# Substitutions in an antibody Fv against a bacterial DUF559 protein

The target was a bacterial DUF559 domain-containing protein: MRYGFVATAYTFSTMRPRARDMRGAPTPTEALLWGALRRGQLGVRFLRQVVLGRFIADFYAPSARLAVEVDGPVHAGRRAYDRQRDAALAARGVRTLRIEAWRVERELAAVVAGIRGALGT

The starting Fv, numbered sequentially along each chain, was: VH: QVQLVQSGAEVKKPGSSVKVSCKASGGNFKDLDIHWVRQAPGQGLEWMGGIDINVNMADYNQRFKGRVTITADESTSTAYMELSSLRSEDTAVYYCARSENHGADDDKFDYWGQGTLVTVSS VL: DIVMTQTPLSLSVTPGQPASISCRSSQSLLVFEDMYLLHWYLQKPGQSPQLLIYFASKRFSGVPDRFSGSGSGTDFTLKISRVEAEDVGVYYCMQSFQLPLTFGQGTKLEIK

Computed backbone of the complex, before any changes:
């Protein structure tokens, strides 16, 4: 369980749960998108759960400096925080692409095409 | 007490295949990537590929041109690497190694198996 | 592919003296600001490789503090402040920034 260290770089694996539970595993939606991002399938390598300063990105392509975030219903209530986070990363040269979870589940091909388009720019 | 235990040494003829096993203990197998690295006699280390156990997907070094197949069996906590169309230059020690498959900890190999010598000779 | 180049390829050191091994990558290994996907392994004679340093500078559990890693971008260094007999073996750097994962050629450390 690694959620307790959002504001710090990964040091040597956190052993604290907080879990609950199944907290170390990706959500089904994140796992679905990961299946399309891994193996350099889009021409660049993506990493999962990457520490970017004091933030953690769901997926990140270092060579493109592109963060990809999968937003569930809970994220809809945090738009101001998300805007501040995205602006902070943009000031450091990182673009953020936010994707609603239902799109990953229902429109995966379109989501992947959008990510591929973002990598091309 | 994390441990990776590999199957024993094998002697193979050119053109045949070999399948090496790697049994993991001391952790949650589903939270791992298992990688395969080979070392020809007197040579350095070469990454062959790896498998993300959680999503059951493998990646391969393209230098092997599809001769490598990496699989895993969660019920036995065992990963496998099969190398087909063996050649004499495939004579090497084959290691499995693990990494945690969550976050930026991916792909650092924190524990390694003991190695399996595969000798390919006519 | 990212090419990893180690220097020297061989090193002979008197016990108690320092040692330094260089690793250069053909492209930056920077994830974000100060995290580099560069790792160091030691393969002692007749043994499997073992992890020494990860993310360029972090010591793995149980690794003595005489081992240290540093560097940034494309240039990385492993230092042993005081070489001991048990440090004999081949040292490898590895990048995990991009597939395929690639190792340096190895640096053989011997005691003279």
């Amino acid at each position: 369980m690694r959620y307790g260290f959002v504001a710090t770089a990964y040091t040597f694996s956190t052993m604290r749960p907080r879990a609950r539970d199944m907290r170390g595993a990706p959500t089904p939606t994140e796992a679905l998108l990961w299946g399309a991002l891994r193996r350099g399938q889009l021409g660049v390598r993506f990493l999962r759960q990457v520490v970017l300063g004091r933030f953690i990105a769901d997926f990140y392509a270092p060579s493109a400096r592109l963060a990809v975030e999968v937003d569930g219903p809970v994220h809809a209530g945090r738009r101001a925080y998300d805007r501040q986070r995205d602006a902070a990363l943009a000031a450091r040269g990182v673009r953020t692409l936010r994707i609603e979870a239902w799109r990953v589940e229902r429109e995966l091909a379109a989501v992947v095409a959008g990510i591929r388009g973002a990598l091309g720019t | 007490q994390v441990q990776l235990v590999q199957s024993g040494a094998e002697v193979k003829k050119p053109g045949s295949s070999v399948k090496v096993s790697c049994k993991a203990s001391g952790g949650n197998f589903k939270d791992l990537d298992i990688h395969w690295v080979r070392q020809a006699p007197g040579q350095g280390l070469e990454w062959m590929g790896g498998i993300d156990i959680n999503v059951n997907m493998a990646d391969y070094n393209q230098r092997f041109k599809g001769r490598v197949t990496i699989t895993a069996d969660e019920s036995t906590s065992t990963a496998y690497m099969e190398l087909s169309s063996l050649r004499s230059e495939d004579t090497a020690v084959y290691y499995c190694a693990r990494s945690e498959n969550h976050g930026a900890d991916d792909d650092k190999f924190d524990y390694w198996g003991q190695g399996t010598l595969v000798t390919v000779s006519s | 592919d990212i090419v990893m180049t180690q220097t020297p390829l061989s090193l002979s050191v008197t016990p108690g003296q320092p040692a330094s091994i260089s690793c250069r990558s053909s492209q930056s290994l920077l994830v974000f600001e100060d995290m580099y996907l560069l790792h160091w392994y030691l393969q002692k004679p007749g043994q499997s490789p073992q992890l020494l340093i990860y993310f360029a500078s972090k010591r793995f559990s149980g690794v003595p503090d005489r081992f240290s890693g540093s560097g940034s971008g494309t240039d990385f260094t492993l230092k042993i402040s005081r070489v001991e007999a048990e440090d004999v073996g081949v040292y490898y750097c590895m990048q995990s920034f991009q597939l395929p994962l690639t190792f340096g050629q190895g640096t053989k450390l011997e005691i003279k």

Every complex here was modelled, and every binding outcome was predicted from those models, not measured.

Step 1. Heavy-chain glycine 103, in CDR-H3, was changed to leucine. The glycine had only grazed the target's Arg48 and Gln49. By the prediction, the substitution probably impaired binding, so the starting Fv remained the working design. The variant could not be placed reliably on the target, which left no contacts to explain the loss.

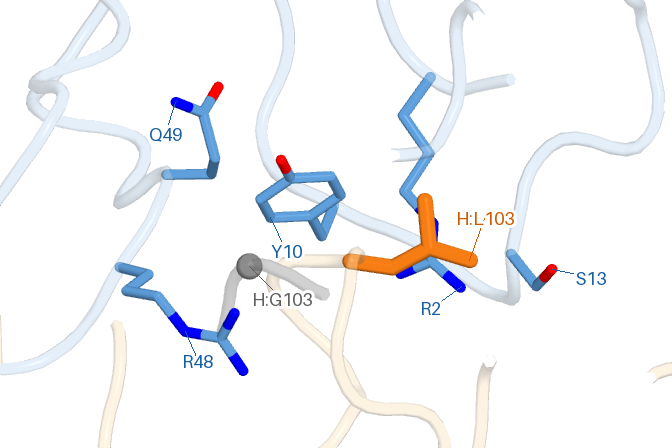
Heavy-chain glycine 103 (gray) to leucine (orange), overlaid on the earlier pose, with target residues including Arg48 and Gln49 in blue. Dashes in these pictures mark polar contacts in a single prediction; only those that persist from model to model count as bonds in the text.

Step 2. Next door, heavy-chain histidine 102 went to aspartate. The histidine had rested against the target's Arg2 and Gly24, hydrogen-bonding to the Gly24 backbone. Predicted target engagement was comparable to that of the working design, which stood. The Fv shifted, and Asp102 formed a salt bridge with target Arg23 while heavy-chain Asp106 lost its bridge to target Arg48. Perhaps those changes cancelled.

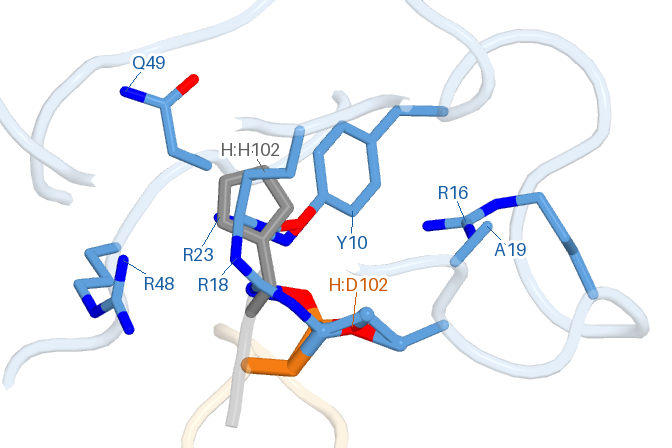
Heavy-chain histidine 102 to aspartate, with the target's Arg16, Arg23 and Arg48.

Step 3. Heavy-chain glycine 103, with its faint contact to target Arg48 and Gln49, was changed to proline. Taken alone, this variant was expected to bind less tightly than the working design, and it was dropped. No dependable arrangement of the complex emerged, so the cause stayed open.

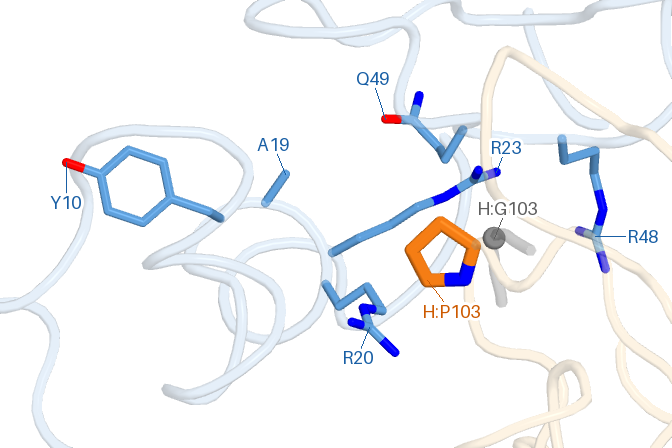
Heavy-chain glycine 103 to proline, with the target's Arg23, Arg48 and Gln49.

Step 4. Two substitutions came together: heavy-chain asparagine 101 to serine in CDR-H3, and light-chain phenylalanine 60 to tyrosine in CDR-L2. The asparagine had made a backbone hydrogen bond to target Arg48, while the phenylalanine had no lasting target contact. The computed outcome was flat for binding, and neither was kept. Ser101 only brushed Arg48, and Tyr60 found no steady partner. Heavy-chain Asp106 lost its bridge to Arg48, but light-chain Val31 settled against target Pro62, possibly compensating.

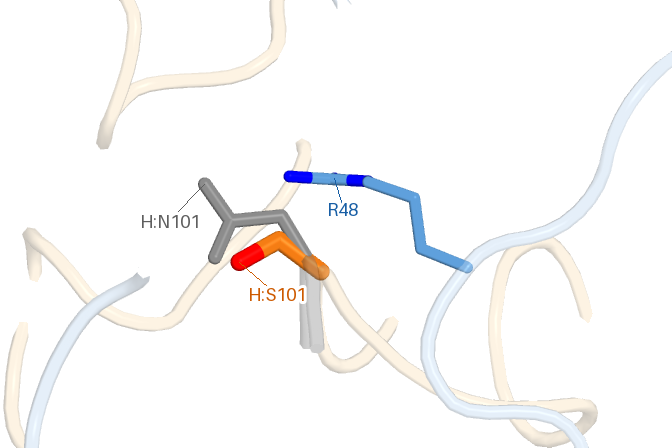
Heavy-chain asparagine 101 to serine, beside the target's Arg48.

Step 5. Light-chain glutamate 33, in CDR-L1, went to alanine. It had formed a salt bridge with target Arg92. The way I read the prediction, this was a loss for binding, and the glutamate stayed. The modelled complex was too uncertain to interpret, although removing the arginine's charge partner was a plausible cause.

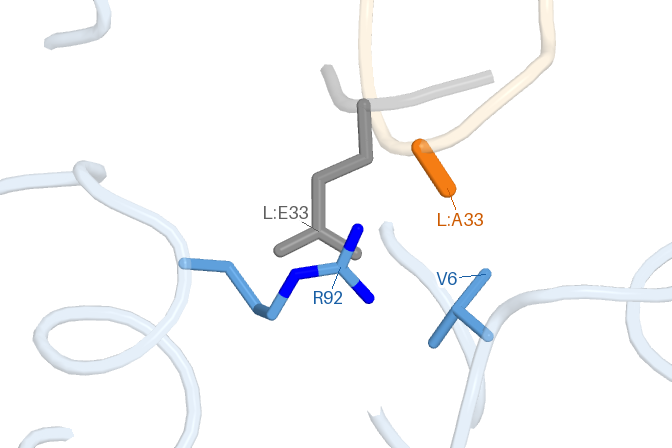
Light-chain glutamate 33 to alanine, with the target's Val6 and Arg92.

Step 6. Heavy-chain aspartate 107, a CDR-H3 residue salt-bridged to target Arg45, was changed to tyrosine. In the model this probably made no difference to binding, and it was not adopted. Tyr107 lay against Arg45. Aromatic rings sit well on arginine, so packing may have stood in for the charge pair.

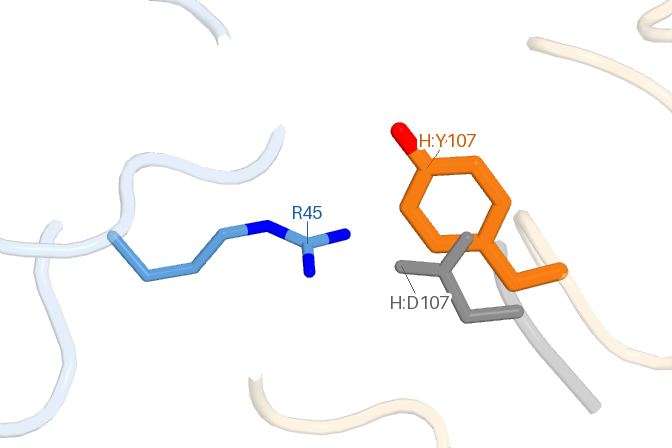
Heavy-chain aspartate 107 to tyrosine, beside the target's Arg45.

Step 7. Heavy-chain glutamate 100, in CDR-H3 and without a consistent target contact, was shortened to aspartate. Predicted engagement stayed about level, and the working design was unchanged. The Fv moved, with Asp100 just reaching target Arg20. Heavy-chain Asp105 gained packing against target Leu47 as heavy-chain Asp106 lost its bridge to target Arg48, apparently an even trade.

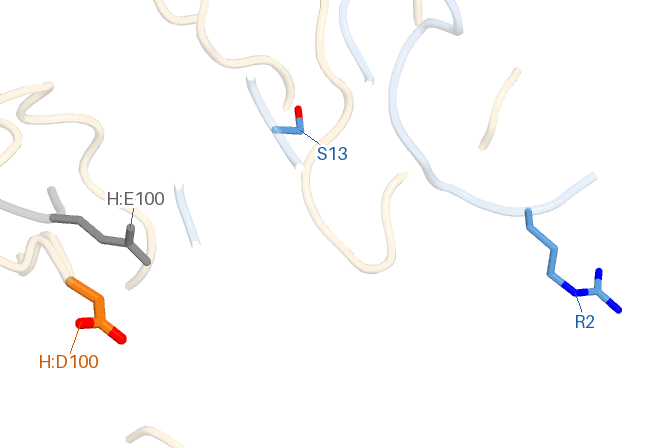
Heavy-chain glutamate 100 to aspartate, with the target's Arg2 and Ser13.

Step 8. Heavy-chain valine 55 went to tyrosine in CDR-H2, together with heavy-chain alanine 104 to glutamine in CDR-H3. The valine had sat against the target's Ala31 and Trp34, and the alanine had skimmed its Arg48 and Gln49. This variant was predicted to bind more tightly, and it became the working design. In a shifted complex, Tyr55 spread across target Pro26, Ala31, Trp34 and Arg48, while Gln104 made only glancing contacts. Light-chain Phe32 gained a backbone hydrogen bond to target Arg65, though the heavy chain lost polar links to target Arg39 and Arg48. The ring's broader coverage may have helped, but neither substitution was tested alone.

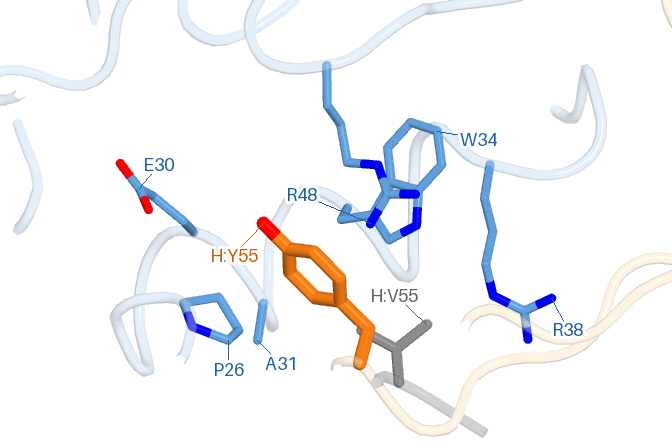
Heavy-chain valine 55 to tyrosine, with the target's Pro26, Ala31, Trp34 and Arg48.

Step 9. Heavy-chain methionine 57, in CDR-H2, was changed to isoleucine. It had lain along a target helix, over Ala31, Trp34, Gly35 and Arg38. The computed outcome was strongly positive for binding, and the isoleucine was carried forward. Yet Ile57 hardly reached Gly35 and Arg38. The Fv had repositioned: heavy-chain Asp52 switched its salt bridge from target Arg48 to Arg38, and heavy-chain Asp33 gained one with target Arg39. The shorter, branched side chain probably helped indirectly, by allowing this arrangement.

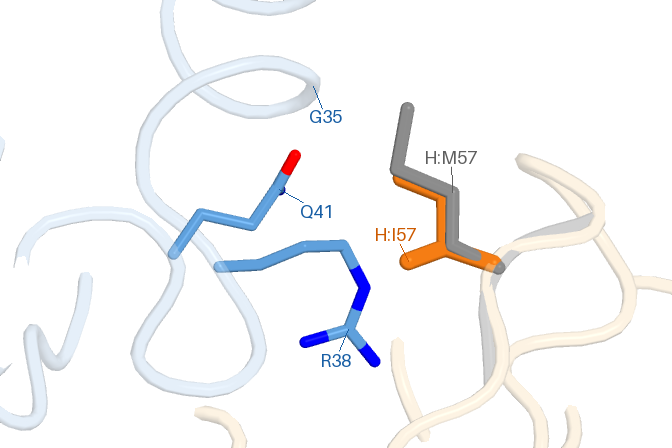
Heavy-chain methionine 57 to isoleucine, the earlier binder overlaid on the new pose, with the target's Gly35, Arg38 and Gln41.

Step 10. Heavy-chain aspartate 52, in CDR-H2, was lengthened to glutamate. It had nestled against target Arg38 in a salt bridge. Predicted engagement fell sharply relative to the working design, so the aspartate stayed. The complex shifted, with Glu52 bridging to target Arg48 and hydrogen-bonding to target Trp34, while heavy-chain Asp33 lost its bridge to target Arg39. Since the charge was unchanged, the extra reach seemed to be the problem.

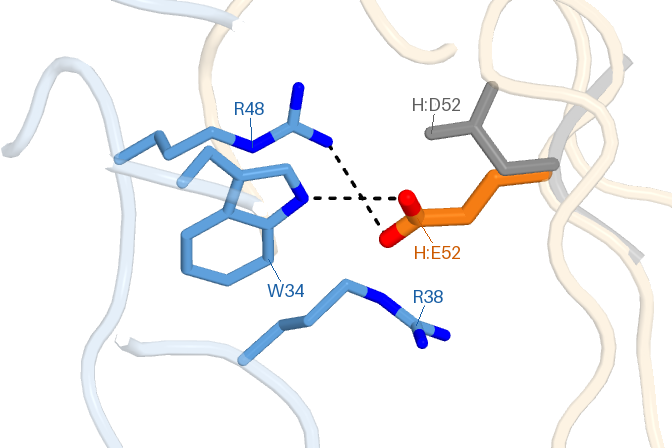
Heavy-chain aspartate 52 to glutamate, the earlier binder overlaid on the new pose, with the target's Trp34, Arg38 and Arg48.

Step 11. Light-chain glutamate 33, still paired with target Arg92, went to glutamine. As I read the prediction, this was a loss for binding, and it was set aside. Gln33 merely grazed target Gly53 and Arg92, and light-chain Phe32 lost its backbone bond to target Arg65. Glutamine keeps roughly the shape of glutamate, so this result, alongside the alanine, suggested that the charge mattered.

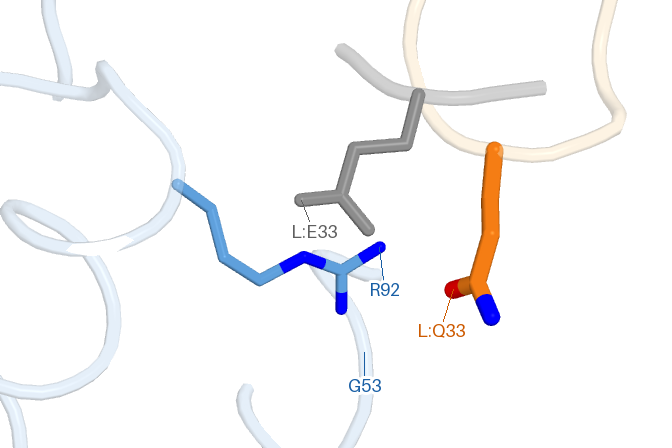
Light-chain glutamate 33 to glutamine, with the target's Gly53 and Arg92.

Step 12. Heavy-chain glycine 103, whose backbone now hydrogen-bonded to target Arg48, was changed to aspartate. By the prediction this probably improved binding, and it joined the working design. Asp103 touched target Arg23 only lightly, but heavy-chain His102 gained a backbone hydrogen bond to that arginine, and heavy-chain Asp52 and Ile57 closed onto target Arg39. Some contacts were lost, including those of heavy-chain Asp105 with target Trp34. An acid may have suited these basic surroundings better than leucine or proline, although those were tried in an earlier design.

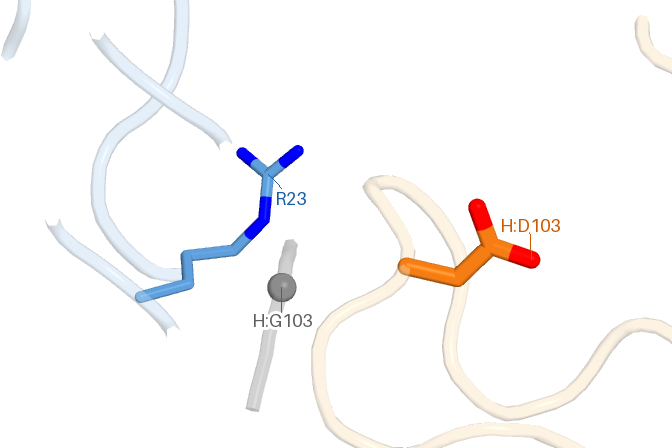
Heavy-chain glycine 103 to aspartate, beside the target's Arg23.

Step 13. Heavy-chain isoleucine 57, by then resting on target Arg39 and Gln41, went to aspartate. Taken alone, this variant was expected to bind far less tightly, and it was dropped. Asp57 formed a salt bridge with target Arg38, but heavy-chain Asp33 and Asp106 both lost theirs to it. The new acid may have competed for an arginine that already had partners, while giving up nonpolar packing.

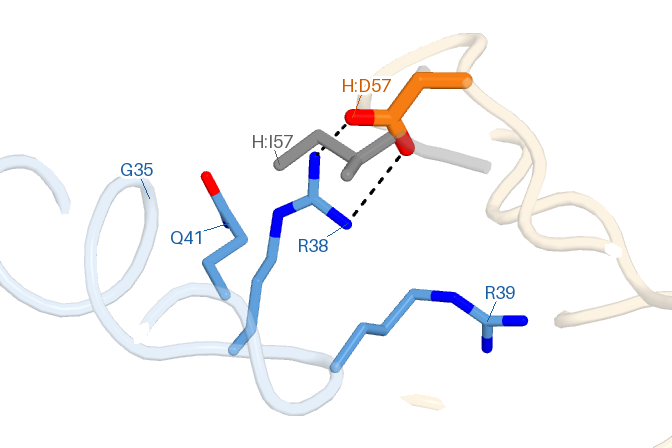
Heavy-chain isoleucine 57 to aspartate, with the target's Arg38, Arg39 and Gln41.

Step 14. Heavy-chain tyrosine 55 went to leucine, along with light-chain leucine 30 to isoleucine in CDR-L1. The tyrosine had covered target Ala31, Trp34, Gly35 and Arg38 and hydrogen-bonded to the Ala31 backbone; Leu30 had brushed target Pro62. The computed outcome was strongly negative for binding, and neither was kept. Ile30 behaved much like its predecessor, but Leu55 made only faint contacts, the Fv moved, and heavy-chain Asp33 lost its bridges to target Arg38 and Arg39. Losing the tyrosine looked the likelier cause, though the pairing left that unproven.

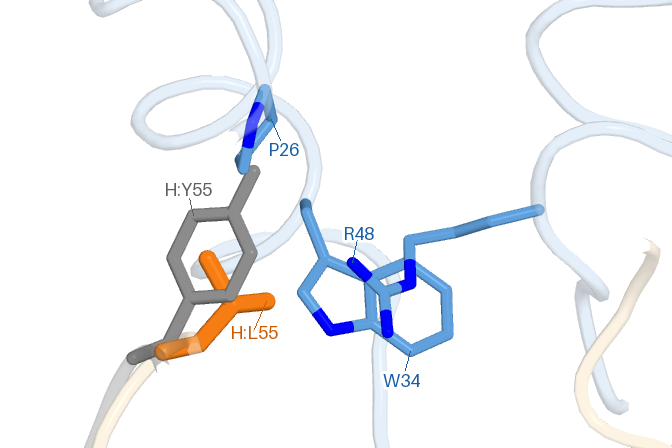
Heavy-chain tyrosine 55 to leucine, the earlier binder overlaid on the new pose, with the target's Pro26, Trp34 and Arg48.

Step 15. Heavy-chain aspartate 52 went to leucine, and heavy-chain isoleucine 57 to glutamate. The aspartate had bridged to target Arg38 and leaned on Arg39, while the isoleucine had met target Arg39 and Gln41. To my eye, the prediction was a large loss for binding, and the working design stood. The variant had no trustworthy placement, so contacts could not explain the result, and neither substitution could be singled out.

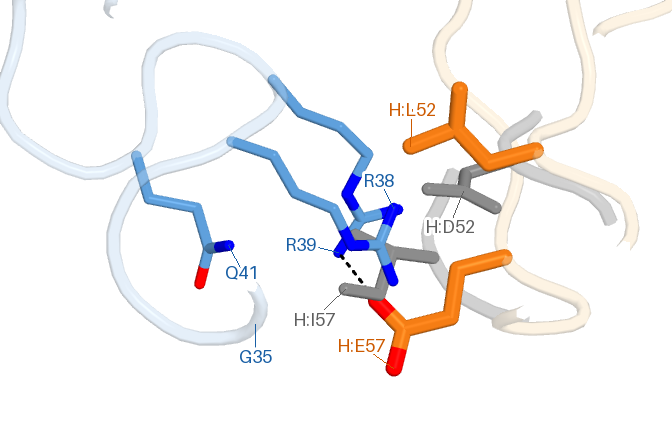
Heavy-chain isoleucine 57 to glutamate and aspartate 52 to leucine, with the target's Gly35, Arg38, Arg39 and Gln41.

The best design overall came from step 12 and carried heavy-chain Tyr55, Ile57, Asp103 and Gln104. Its interface was modelled with confidence, and its predicted binding was far better than that of the start.

Its sequence was: VH: QVQLVQSGAEVKKPGSSVKVSCKASGGNFKDLDIHWVRQAPGQGLEWMGGIDINYNIADYNQRFKGRVTITADESTSTAYMELSSLRSEDTAVYYCARSENHDQDDDKFDYWGQGTLVTVSS VL: DIVMTQTPLSLSVTPGQPASISCRSSQSLLVFEDMYLLHWYLQKPGQSPQLLIYFASKRFSGVPDRFSGSGSGTDFTLKISRVEAEDVGVYYCMQSFQLPLTFGQGTKLEIK

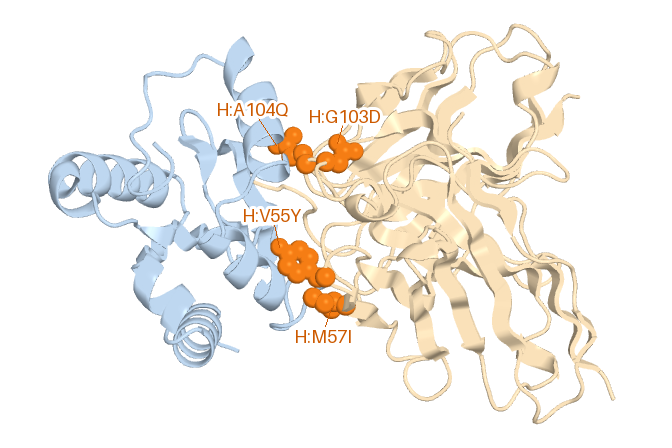
The whole final complex, with the target pale blue, the binder pale orange and side chains that differ from the start as orange spheres.

So what did this target want? The predictions favored well-placed acids facing its arginines. Heavy-chain Asp33, Asp52 and Asp59 gathered around target Arg38 and Arg39, and heavy-chain Asp105, Asp106 and Asp107 met target Arg45, although tyrosine was tolerated at 107 in the starting design. Light-chain Glu33 paired with target Arg92, and aspartate was preferred at heavy-chain 103, near target Arg23.

They also favored packing beside those charges: heavy-chain Tyr55 on the target helix around Trp34, and the branched, nonpolar isoleucine at heavy-chain 57. Light-chain Val31, Phe32 and Phe97 covered the target's Leu47, Leu52, Tyr60 and Pro62 in the model, but were never varied.

The predictions argued against lengthening heavy-chain Asp52, putting an acid at heavy-chain 57, neutralizing light-chain Glu33, placing leucine or proline at heavy-chain 103 and, less certainly, trading heavy-chain Tyr55 for a smaller aliphatic residue. Even on this arginine-rich surface, the predicted value of a negative charge depended on its position and reach.